A nanobody against an integrase DNA-binding domain from Roseomonas mucosa

The surface that this nanobody covered, on an integrase DNA-binding domain-containing protein from Roseomonas mucosa, comprised a strand, a glycine-rich loop and helices bearing both charged and hydrophobic side chains. All structures and binding effects described here were computed, not measured.

Target sequence: MKVRALLAKGEAKRTSDGGNLYLVVTGPETGNWALRYMREGKAREMGLGAAVLDGRGAGLTLAEARDEAARLVRILRDGGDPLAVWIGME

Starting nanobody: QVQLQESGGGLVQAGGSLRLSCAASGSTPGIYRMDWDRQAPGKQRELVATILALGRTNYADSVKGRFTISRDNAKNTVYLQMNSLKPEDTAVYYCNADAPYDDGKPKRYWGQGTQVTVSS

The predicted pose of the binder on its target:
């Protein structure tokens, strides 16, 4: 995935990283990570935070987004629902 | 519907500390992300801190090492611990949350904001 080029282009669309992870661009330099998956025959989407290019700011780089997506996909494989997980302090 | 209520703002001297709270109520099943944003007068709103479904946290560069986001699941409350405060941290602080909506797409909910003022 070419995150810098997609953000610079600024075309509003969802671009797959080849799996469940998507970059959702809403305008110039404005992008968010999302997890998209099927559960019980329904499409689901879960926002993962702002996209950043170099680890600056309060968002996720591509590498961080891939890691978060992989952790959530493991919940799916185990029969869970990523949307049922409440964050932070289990 | 999700309602978010911020508290803990106020006036503090530079170098001091404050803890902001954001309590979520109403229909809250499925909240999977909460953020703190801030907006100073005449400036654009800035994302300050994020906590994700599995506990990952991220911070704006200007607050790294000074601010800590955390969550209490039993109370459906997220906190922002703000240490070593500077006059530049003066802003209205907003909490916001993502939760699923009827079509399976995320919806974002916002609190009303709490004022933080840091004096020299």
């Amino acid at each position: 995935m070419k995150v810098r080029a997609l953000l610079a282009k600024g075309e509003a669309k969802r671009t797959s990283d080849g799996g469940n992870l998507y970059l959702v661009v809403t305008g110039p330099e404005t992008g968010n990570w999302a997890l998209r998956y099927m559960r019980e025959g329904k499409a689901r989407e879960m926002g993962l935070g702002a996209a950043v290019l170099d680890g600056r700011g309060a968002g996720l780089t591509l590498a961080e987004a891939r890691d978060e997506a992989a952790r959530l996909v493991r919940i799916l494989r185990d029969g869970g629902d990523p949307l049922a997980v409440w964050i932070g302090m289990e | 519907q999700v309602q978010l209520q911020e508290s803990g703002g106020g006036l503090v001297q530079a170098g001091g500390s404050l803890r902001l709270s954001c309590a979520a109520s109403g229909s809250t099943p499925g909240i999977y992300r909460m953020d703190w944003d801030r907006q100073a007068p005449g400036k654009q709103r800035e994302l300050v801190a994020t906590i994700l479904a599995l506990g990952r946290t991220n911070y704006a560069d200007s607050v790294k090492g000074r601010f800590t986001i955390s969550r209490d699941n039993a109370k459906n409350t997220v906190y922002l611990q703000m240490n070593s405060l500077k006059p530049e941290d003066t802003a209205v602080y907003y909490c916001n949350a993502d939760a699923p909506y009827d079509d399976g797409k995320p919806k974002r909910y916002w609190g009303q904001g709490t004022q933080v003022t840091v004096s020299s």

Residues are numbered sequentially along each chain, without an antibody numbering scheme. Initially, the binder's CDR1 lay against target Met46, Gly47 and Trp86, CDR2 against the loop and the helix around Glu68, and CDR3 against Glu45 and Leu83. Each round mutated the best design so far, the incumbent, and was judged against it.

The first round tried N58K in CDR2, where the binder's asparagine had rested on target Ala58. Binding rose, according to the model, and the variant became the incumbent. The lysine kept that contact, reached target Gly59 and formed a salt bridge with Glu64, so its length and positive charge probably both helped.

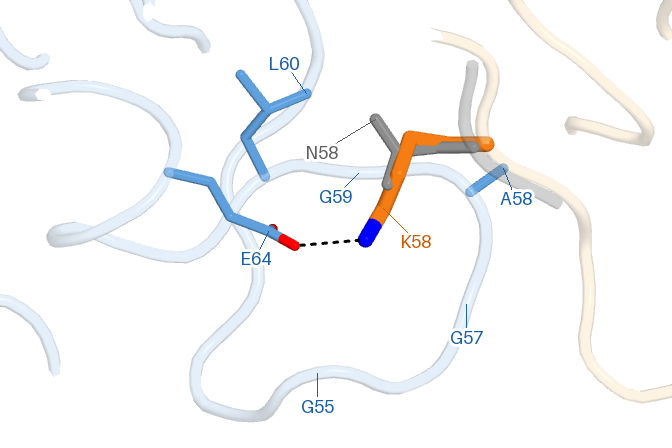
N58K near target Ala58, Gly59 and Glu64, with the old side chain gray, the new one orange and target residues blue. Dashes in these pictures mark polar contacts in a single prediction; the text goes by what most predictions agree on, which may be fewer bonds.

Round two made P106L, replacing a CDR3 proline that lay against target Glu45. This lowered the predicted affinity and was dropped. Leucine touched target Glu45 and Met46, but the backbone hydrogen bond from binder Gly104 to Glu45 disappeared. The rigid proline may have been holding the loop in shape.

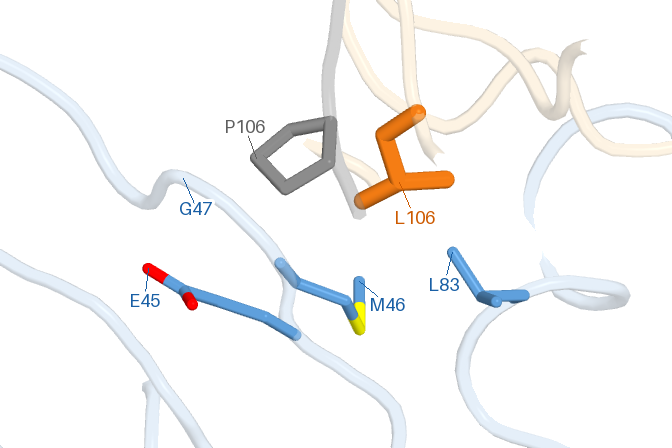
P106L beside target Glu45, Met46 and Gly47.

Round three introduced T50W/R56Y in CDR2. Binder Thr50 had only grazed target Ala58, while binder Arg56 had lain on Leu60 and paired with Asp67 and Glu68, near the target's like-charged Arg71. By the model's account, the pair likely diminished binding greatly, and it was discarded. No reliable complex emerged, so crowding by the rings and loss of charge could not be told apart.

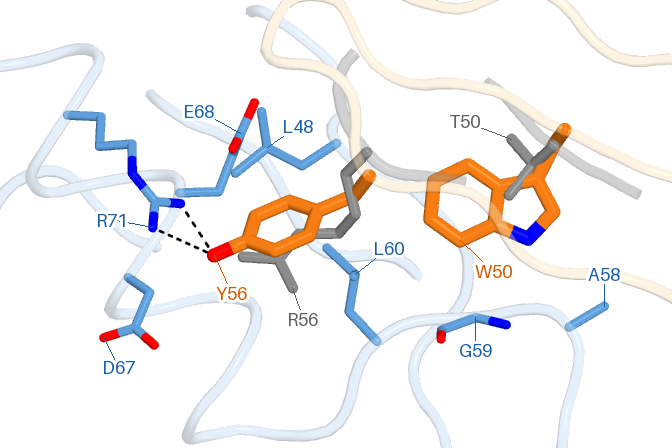
T50W/R56Y with target Ala58, Leu60, Asp67 and Glu68.

Round four combined L52F/R56K, changing the same arginine and a CDR2 leucine that touched target Leu48, Leu60 and Glu68. The variant behaved as a weaker binder in the prediction and was set aside. Phenylalanine kept the two leucines but lost Glu68, while lysine paired with target Glu64 instead of Asp67 and Glu68. This round alone could not apportion the loss.

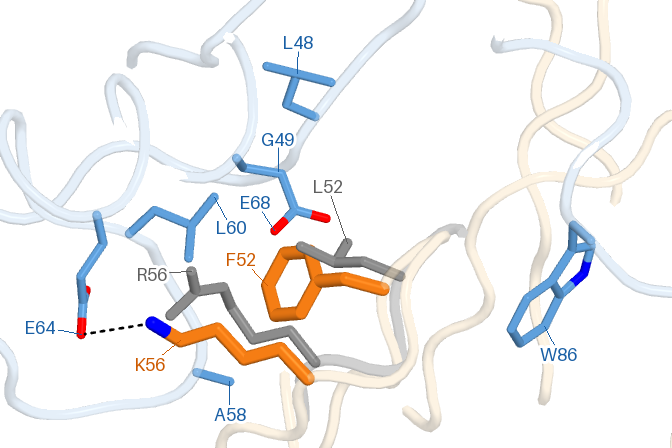
L52F/R56K among target Leu48, Leu60, Glu64 and Glu68.

Round five made L54V, at a CDR2 leucine nestled against target Arg71, Leu72 and Val85. The computed result was a large setback, and leucine stayed. Valine touched only Arg71, apparently being too short to reach the hydrophobic residues of this patch.

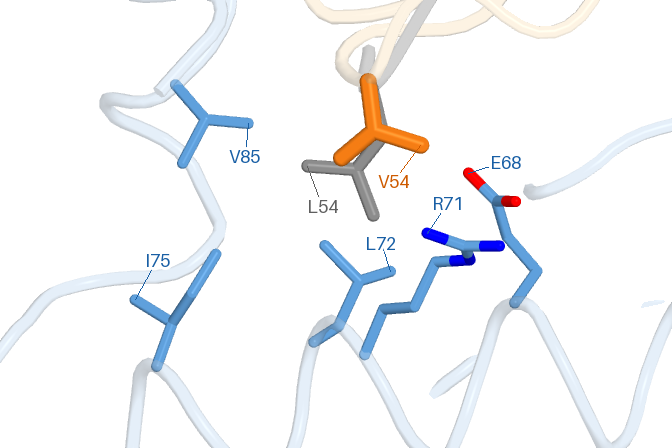
L54V facing target Arg71, Leu72 and Val85.

Round six tried L54N at the same leucine, with its contacts to target Arg71, Leu72 and Val85. Modelled binding dropped sharply, and the mutation was rejected. The variant could not be placed on the target with confidence. Asparagine is close to leucine in size, which suggested that the patch disfavored its polarity.

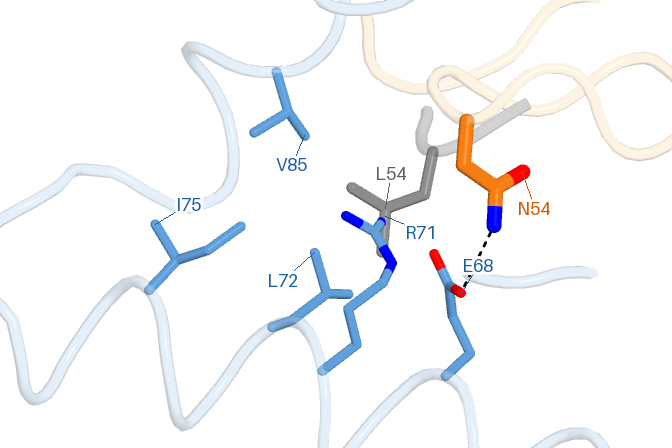
L54N with target Glu68, Arg71, Leu72 and Val85.

Round seven made R56K alone, replacing the binder arginine that met target Leu60, Asp67 and Glu68. This left the predicted affinity about unchanged, and the incumbent stood. Lysine again bridged to target Glu64, suggesting that either cation could find a partner on this acidic helix. It also pointed to L52F as the likelier liability in round four.

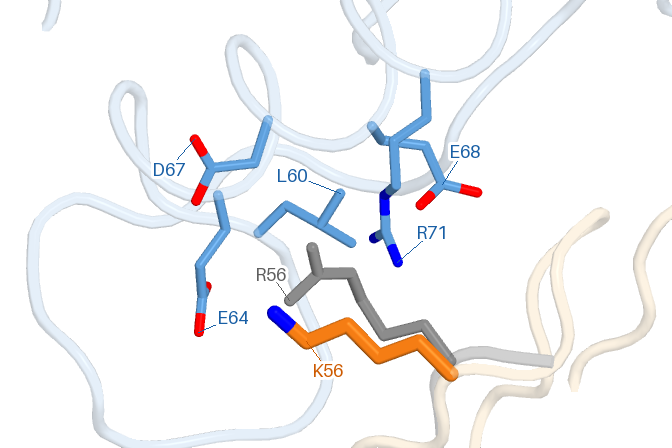
R56K near target Glu64, Asp67 and Glu68.

Round eight introduced R33Y/L54F. Arg33 in the binder's CDR1 had touched target Gly49, and Leu54 still occupied the patch of target Arg71, Leu72 and Val85. The model indicated that the pair likely enhanced binding greatly, and both mutations joined N58K in the incumbent. Tyrosine spread across target Gly47, Leu48 and Gly49, phenylalanine kept the leucine's partners, and binder Ile31 moved from target Trp86 to Ile87. A flat ring plausibly suited the glycine-rich strand, and a larger nonpolar group the patch, but neither mutation was tested alone.

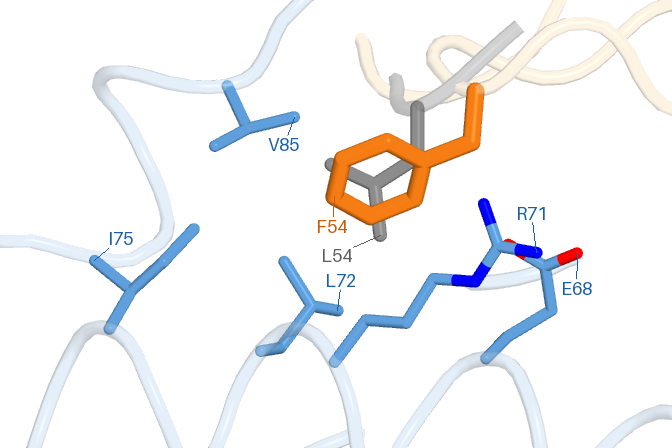
L54F, one of the two mutations, beside target Arg71, Leu72 and Val85.

Round nine paired I31K/G104H. Binder Ile31 had packed against target Ile87 and shared a backbone hydrogen bond with it, while Gly104 in CDR3 had bonded to the backbone of target Glu45. The variant was predicted to be a severely compromised binder and went no further. Both new residues merely brushed the target, and both hydrogen bonds were gone. A charge in a nonpolar site, a side chain in place of flexible glycine, or both could have been responsible.

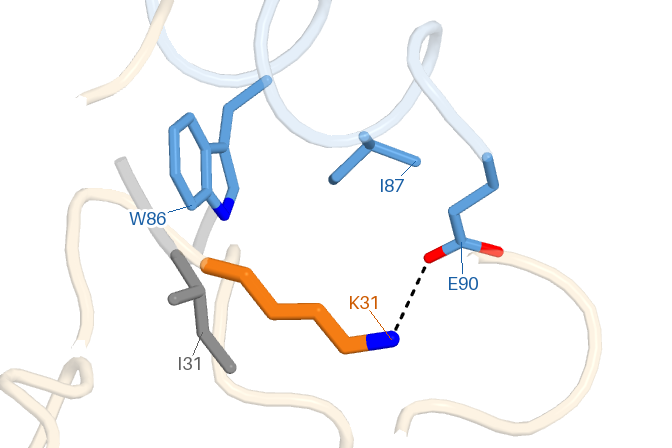
I31K, one of the two mutations, near target Trp86, Ile87 and Glu90.

Round ten made T50A/G104K, changing the binder threonine at the fringe of target Ala58 and the glycine bonded to target Glu45. In sum, the prediction was a major setback, and neither was kept. Alanine remained as peripheral as threonine, whereas lysine lost the backbone bond and formed no salt bridge with Glu45. Suspicion fell on the loss of glycine, although it was not isolated.

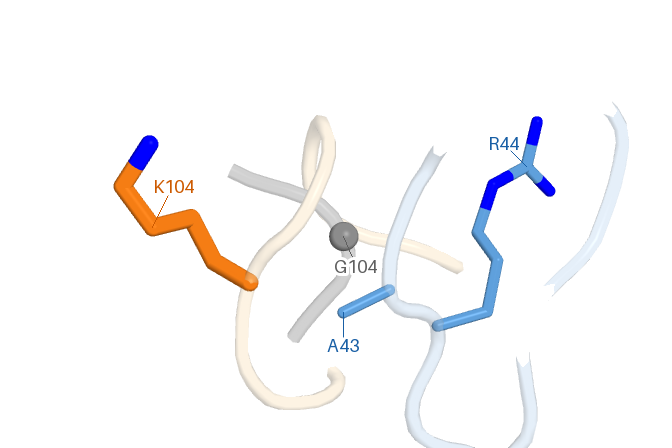
G104K, one of the two mutations, beside target Ala43 and Arg44.

Round eleven tried Y32N in CDR1. In the incumbent, this tyrosine contacted target Met46, Leu48, Glu68, Leu72 and Val85, and hydrogen-bonded to Glu68. Binding fell in the model, so tyrosine remained. Asparagine kept only Met46 and added a hydrogen bond to the backbone of target Gly47, while binder Ile31 shifted back to target Trp86. In this setting, the new contacts apparently did not repay the lost packing.

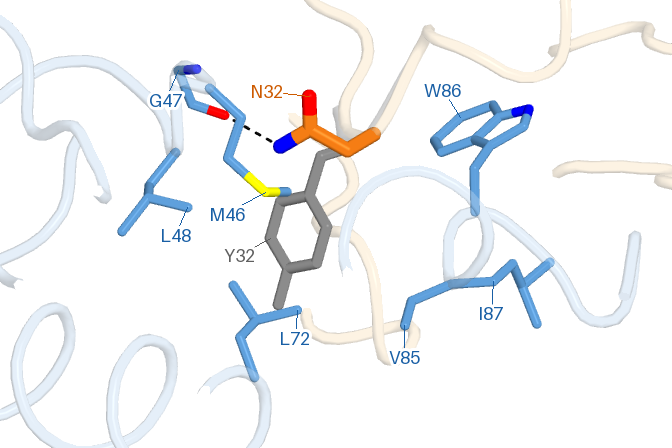
Y32N among target Met46, Gly47, Leu48, Leu72 and Val85.

Round twelve made P29A, at a CDR1 proline that scarcely reached target Trp86. The expected affinity stayed about the same, and the mutation was not adopted. Alanine only skimmed target Leu83 and Trp86, consistent with a position at the rim of the interface.

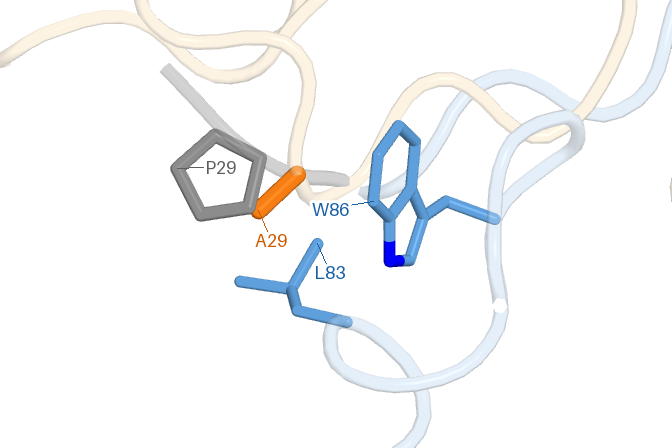
P29A near target Leu83 and Trp86.

Round thirteen introduced P29L/G30W, replacing that proline and the adjacent binder glycine, which had lightly touched target Leu83 and Trp86. According to the model, the pair likely weakened binding, and it was dropped. Leucine reached target Met89 and tryptophan lay on Leu83, but binder Ile31 and Ile51 lost their packing against target Ile87. The added bulk may have displaced more useful contacts.

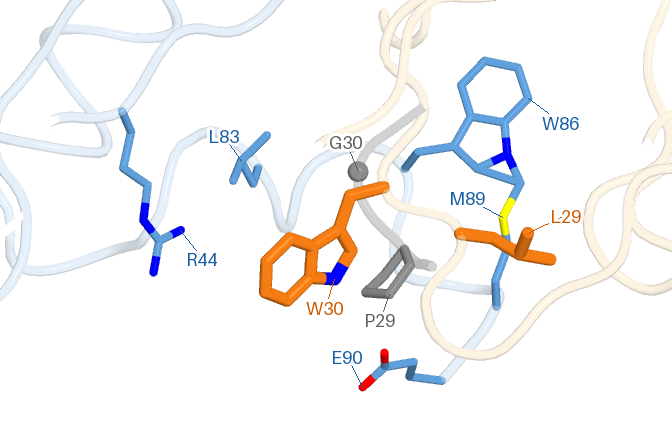
P29L/G30W with target Leu83, Trp86 and Met89.

Round fourteen combined Y32N/P100S. Binder Tyr32 had the broad contacts described above, and Pro100 in CDR3 rested on target Leu83. The variant behaved as an improved binder in the prediction, and both mutations entered the incumbent. Asparagine touched target Met46, serine kept Leu83 and gained a hydrogen bond to the backbone of target Glu45, and binder Ile31 and Met34 settled on target Trp86. Since Y32N alone had been unfavorable, P100S appeared to make the difference, either by itself or in cooperation with the asparagine.

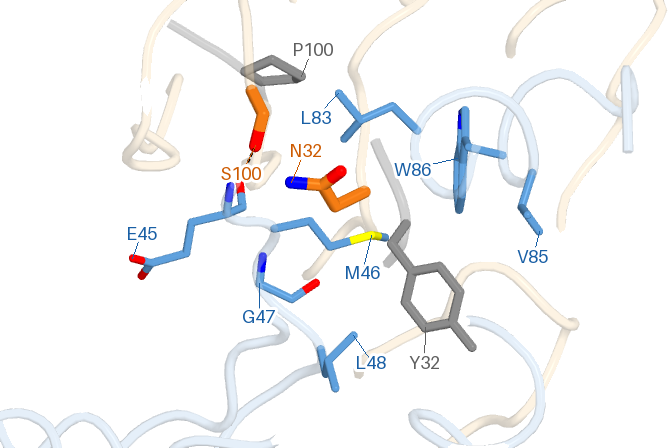
Y32N/P100S near target Glu45, Met46, Leu83 and Trp86.

Round fifteen made R56N/P106W. Binder Arg56 now formed salt bridges with target Glu64 and Glu68, and Pro106 still lay against target Glu45. The modelled outcome was a large setback, and the pair was rejected. Asparagine made no lasting contact. Tryptophan reached target Val24, Ala34, Glu45 and Gly47, but hydrogen bonds from binder Asp61, Arg71 and Asp98 to the target backbone vanished. Either mutation might have unsettled the fit.

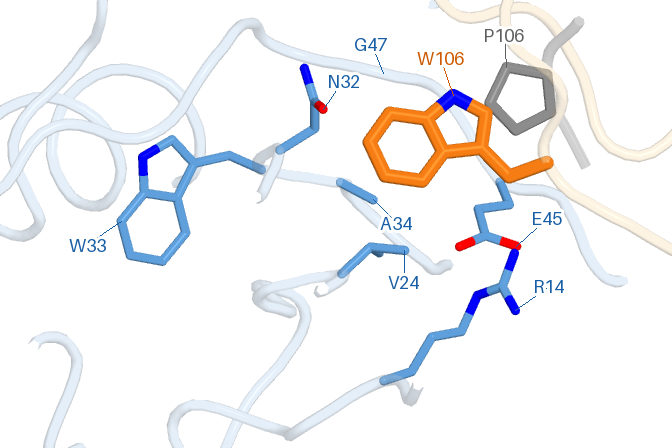
P106W, one of the two mutations, among target Val24, Ala34, Glu45 and Gly47.

Round sixteen tried P106W alone, again replacing the proline on target Glu45. Predicted binding dropped steeply, and proline stayed. Tryptophan packed against Glu45 and hydrogen-bonded to it, yet distant contacts were lost, including the bridge from binder Arg56 to target Glu68. As with leucine, a larger, less constrained residue seemed to disturb the fit. This mutation could have accounted for round fifteen, leaving the cost of R56N unknown.

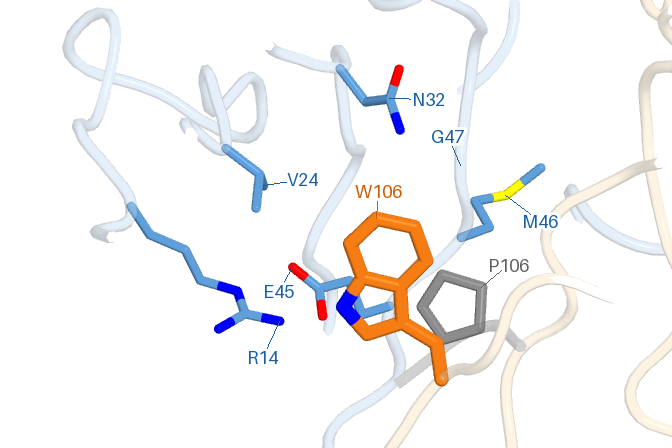
P106W beside target Glu45, Met46 and Gly47.

Round seventeen paired G30Q/F54G. Binder Gly30 had hardly touched target Leu83, whereas Phe54 sat against target Arg71, Leu72, Ile75 and Val85. The pair greatly lowered the computed affinity and was discarded. Glutamine gained packing on Leu83, but glycine left the hydrophobic patch almost empty. Given the result with valine, that vacancy was the likelier cause.

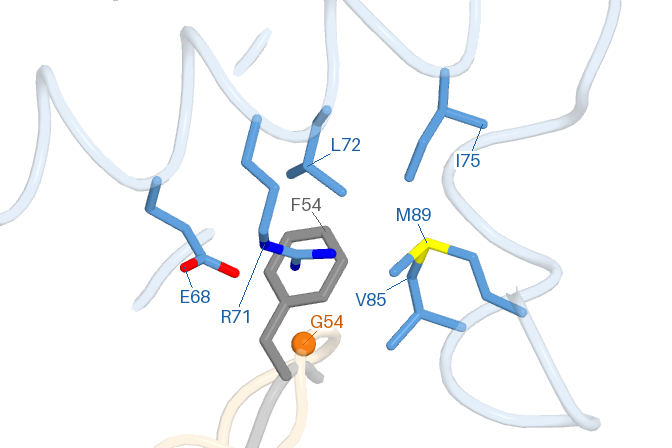
F54G, one of the two mutations, facing target Arg71, Leu72, Ile75 and Val85.

Round eighteen introduced F54Y/R56K, changing the binder phenylalanine in that patch and the arginine paired with target Glu64 and Glu68. From the model's results, the pair likely diminished binding greatly, and the incumbent stood. Tyrosine hydrogen-bonded to target Glu68 and kept Arg71 but lost Leu72, Ile75 and Val85, while lysine retained only the Glu64 bridge. R56K had been neutral in an earlier background, so the hydroxyl probably did the harm by drawing the ring out of the patch.

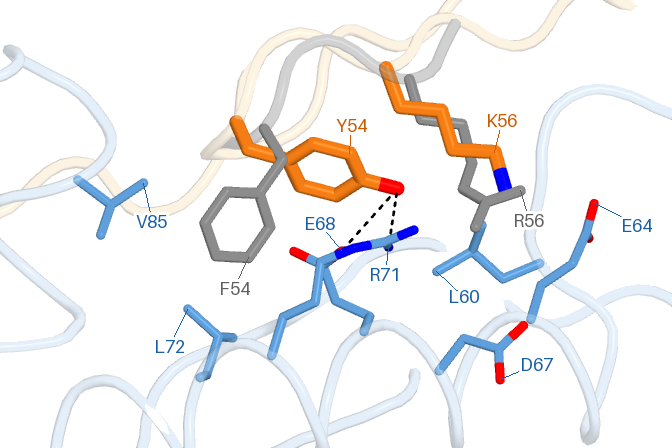
F54Y/R56K with target Glu64, Glu68, Arg71, Leu72 and Val85.

The best design overall came from round fourteen and carried Y32N/R33Y/L54F/N58K/P100S. It was predicted to bind far better than the starting nanobody, with a confidently modelled interface.

Final nanobody: QVQLQESGGGLVQAGGSLRLSCAASGSTPGINYMDWDRQAPGKQRELVATILAFGRTKYADSVKGRFTISRDNAKNTVYLQMNSLKPEDTAVYYCNADASYDDGKPKRYWGQGTQVTVSS

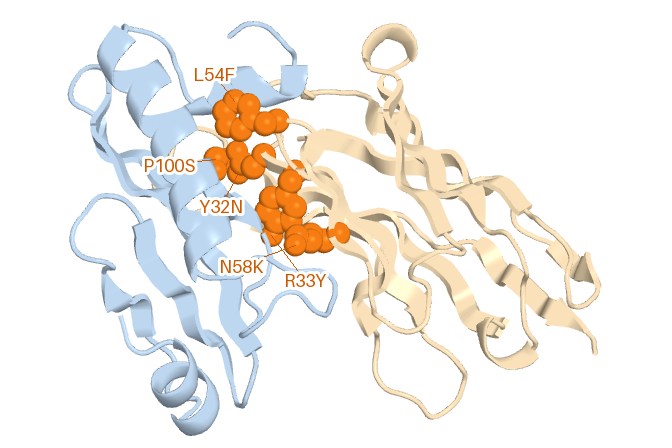
The whole final complex, with the target pale blue, the binder pale orange and the side chains that differ from the start as orange spheres.

Above all, the predictions favored a large, nonpolar side chain at binder position 54, against target Arg71, Leu72, Ile75 and Val85. Leucine or phenylalanine served, whereas every variant with a smaller or more polar residue fared much worse. Beside it, they favored Leu52 on target Leu60 and Glu68, and positive charges facing the acidic helix: lysine at binder position 58, and arginine or lysine at 56.

Along the target strand from Glu45 to Gly49, the preferred design offered a flat Tyr33 and backbone hydrogen bonds from Ser100 and Gly104, with Pro106 retained. Asn32 was favored only together with Ser100. The binder's nonpolar Ile31, Met34 and Ile51 covered target Trp86. The predictions argued against bulk at binder position 106 and, less certainly because the mutations came in pairs, against large residues at 29, 30, 50 and 104, phenylalanine at 52 or lysine at 31. New local contacts were generally a poor trade when they cost established packing or backbone hydrogen bonds elsewhere.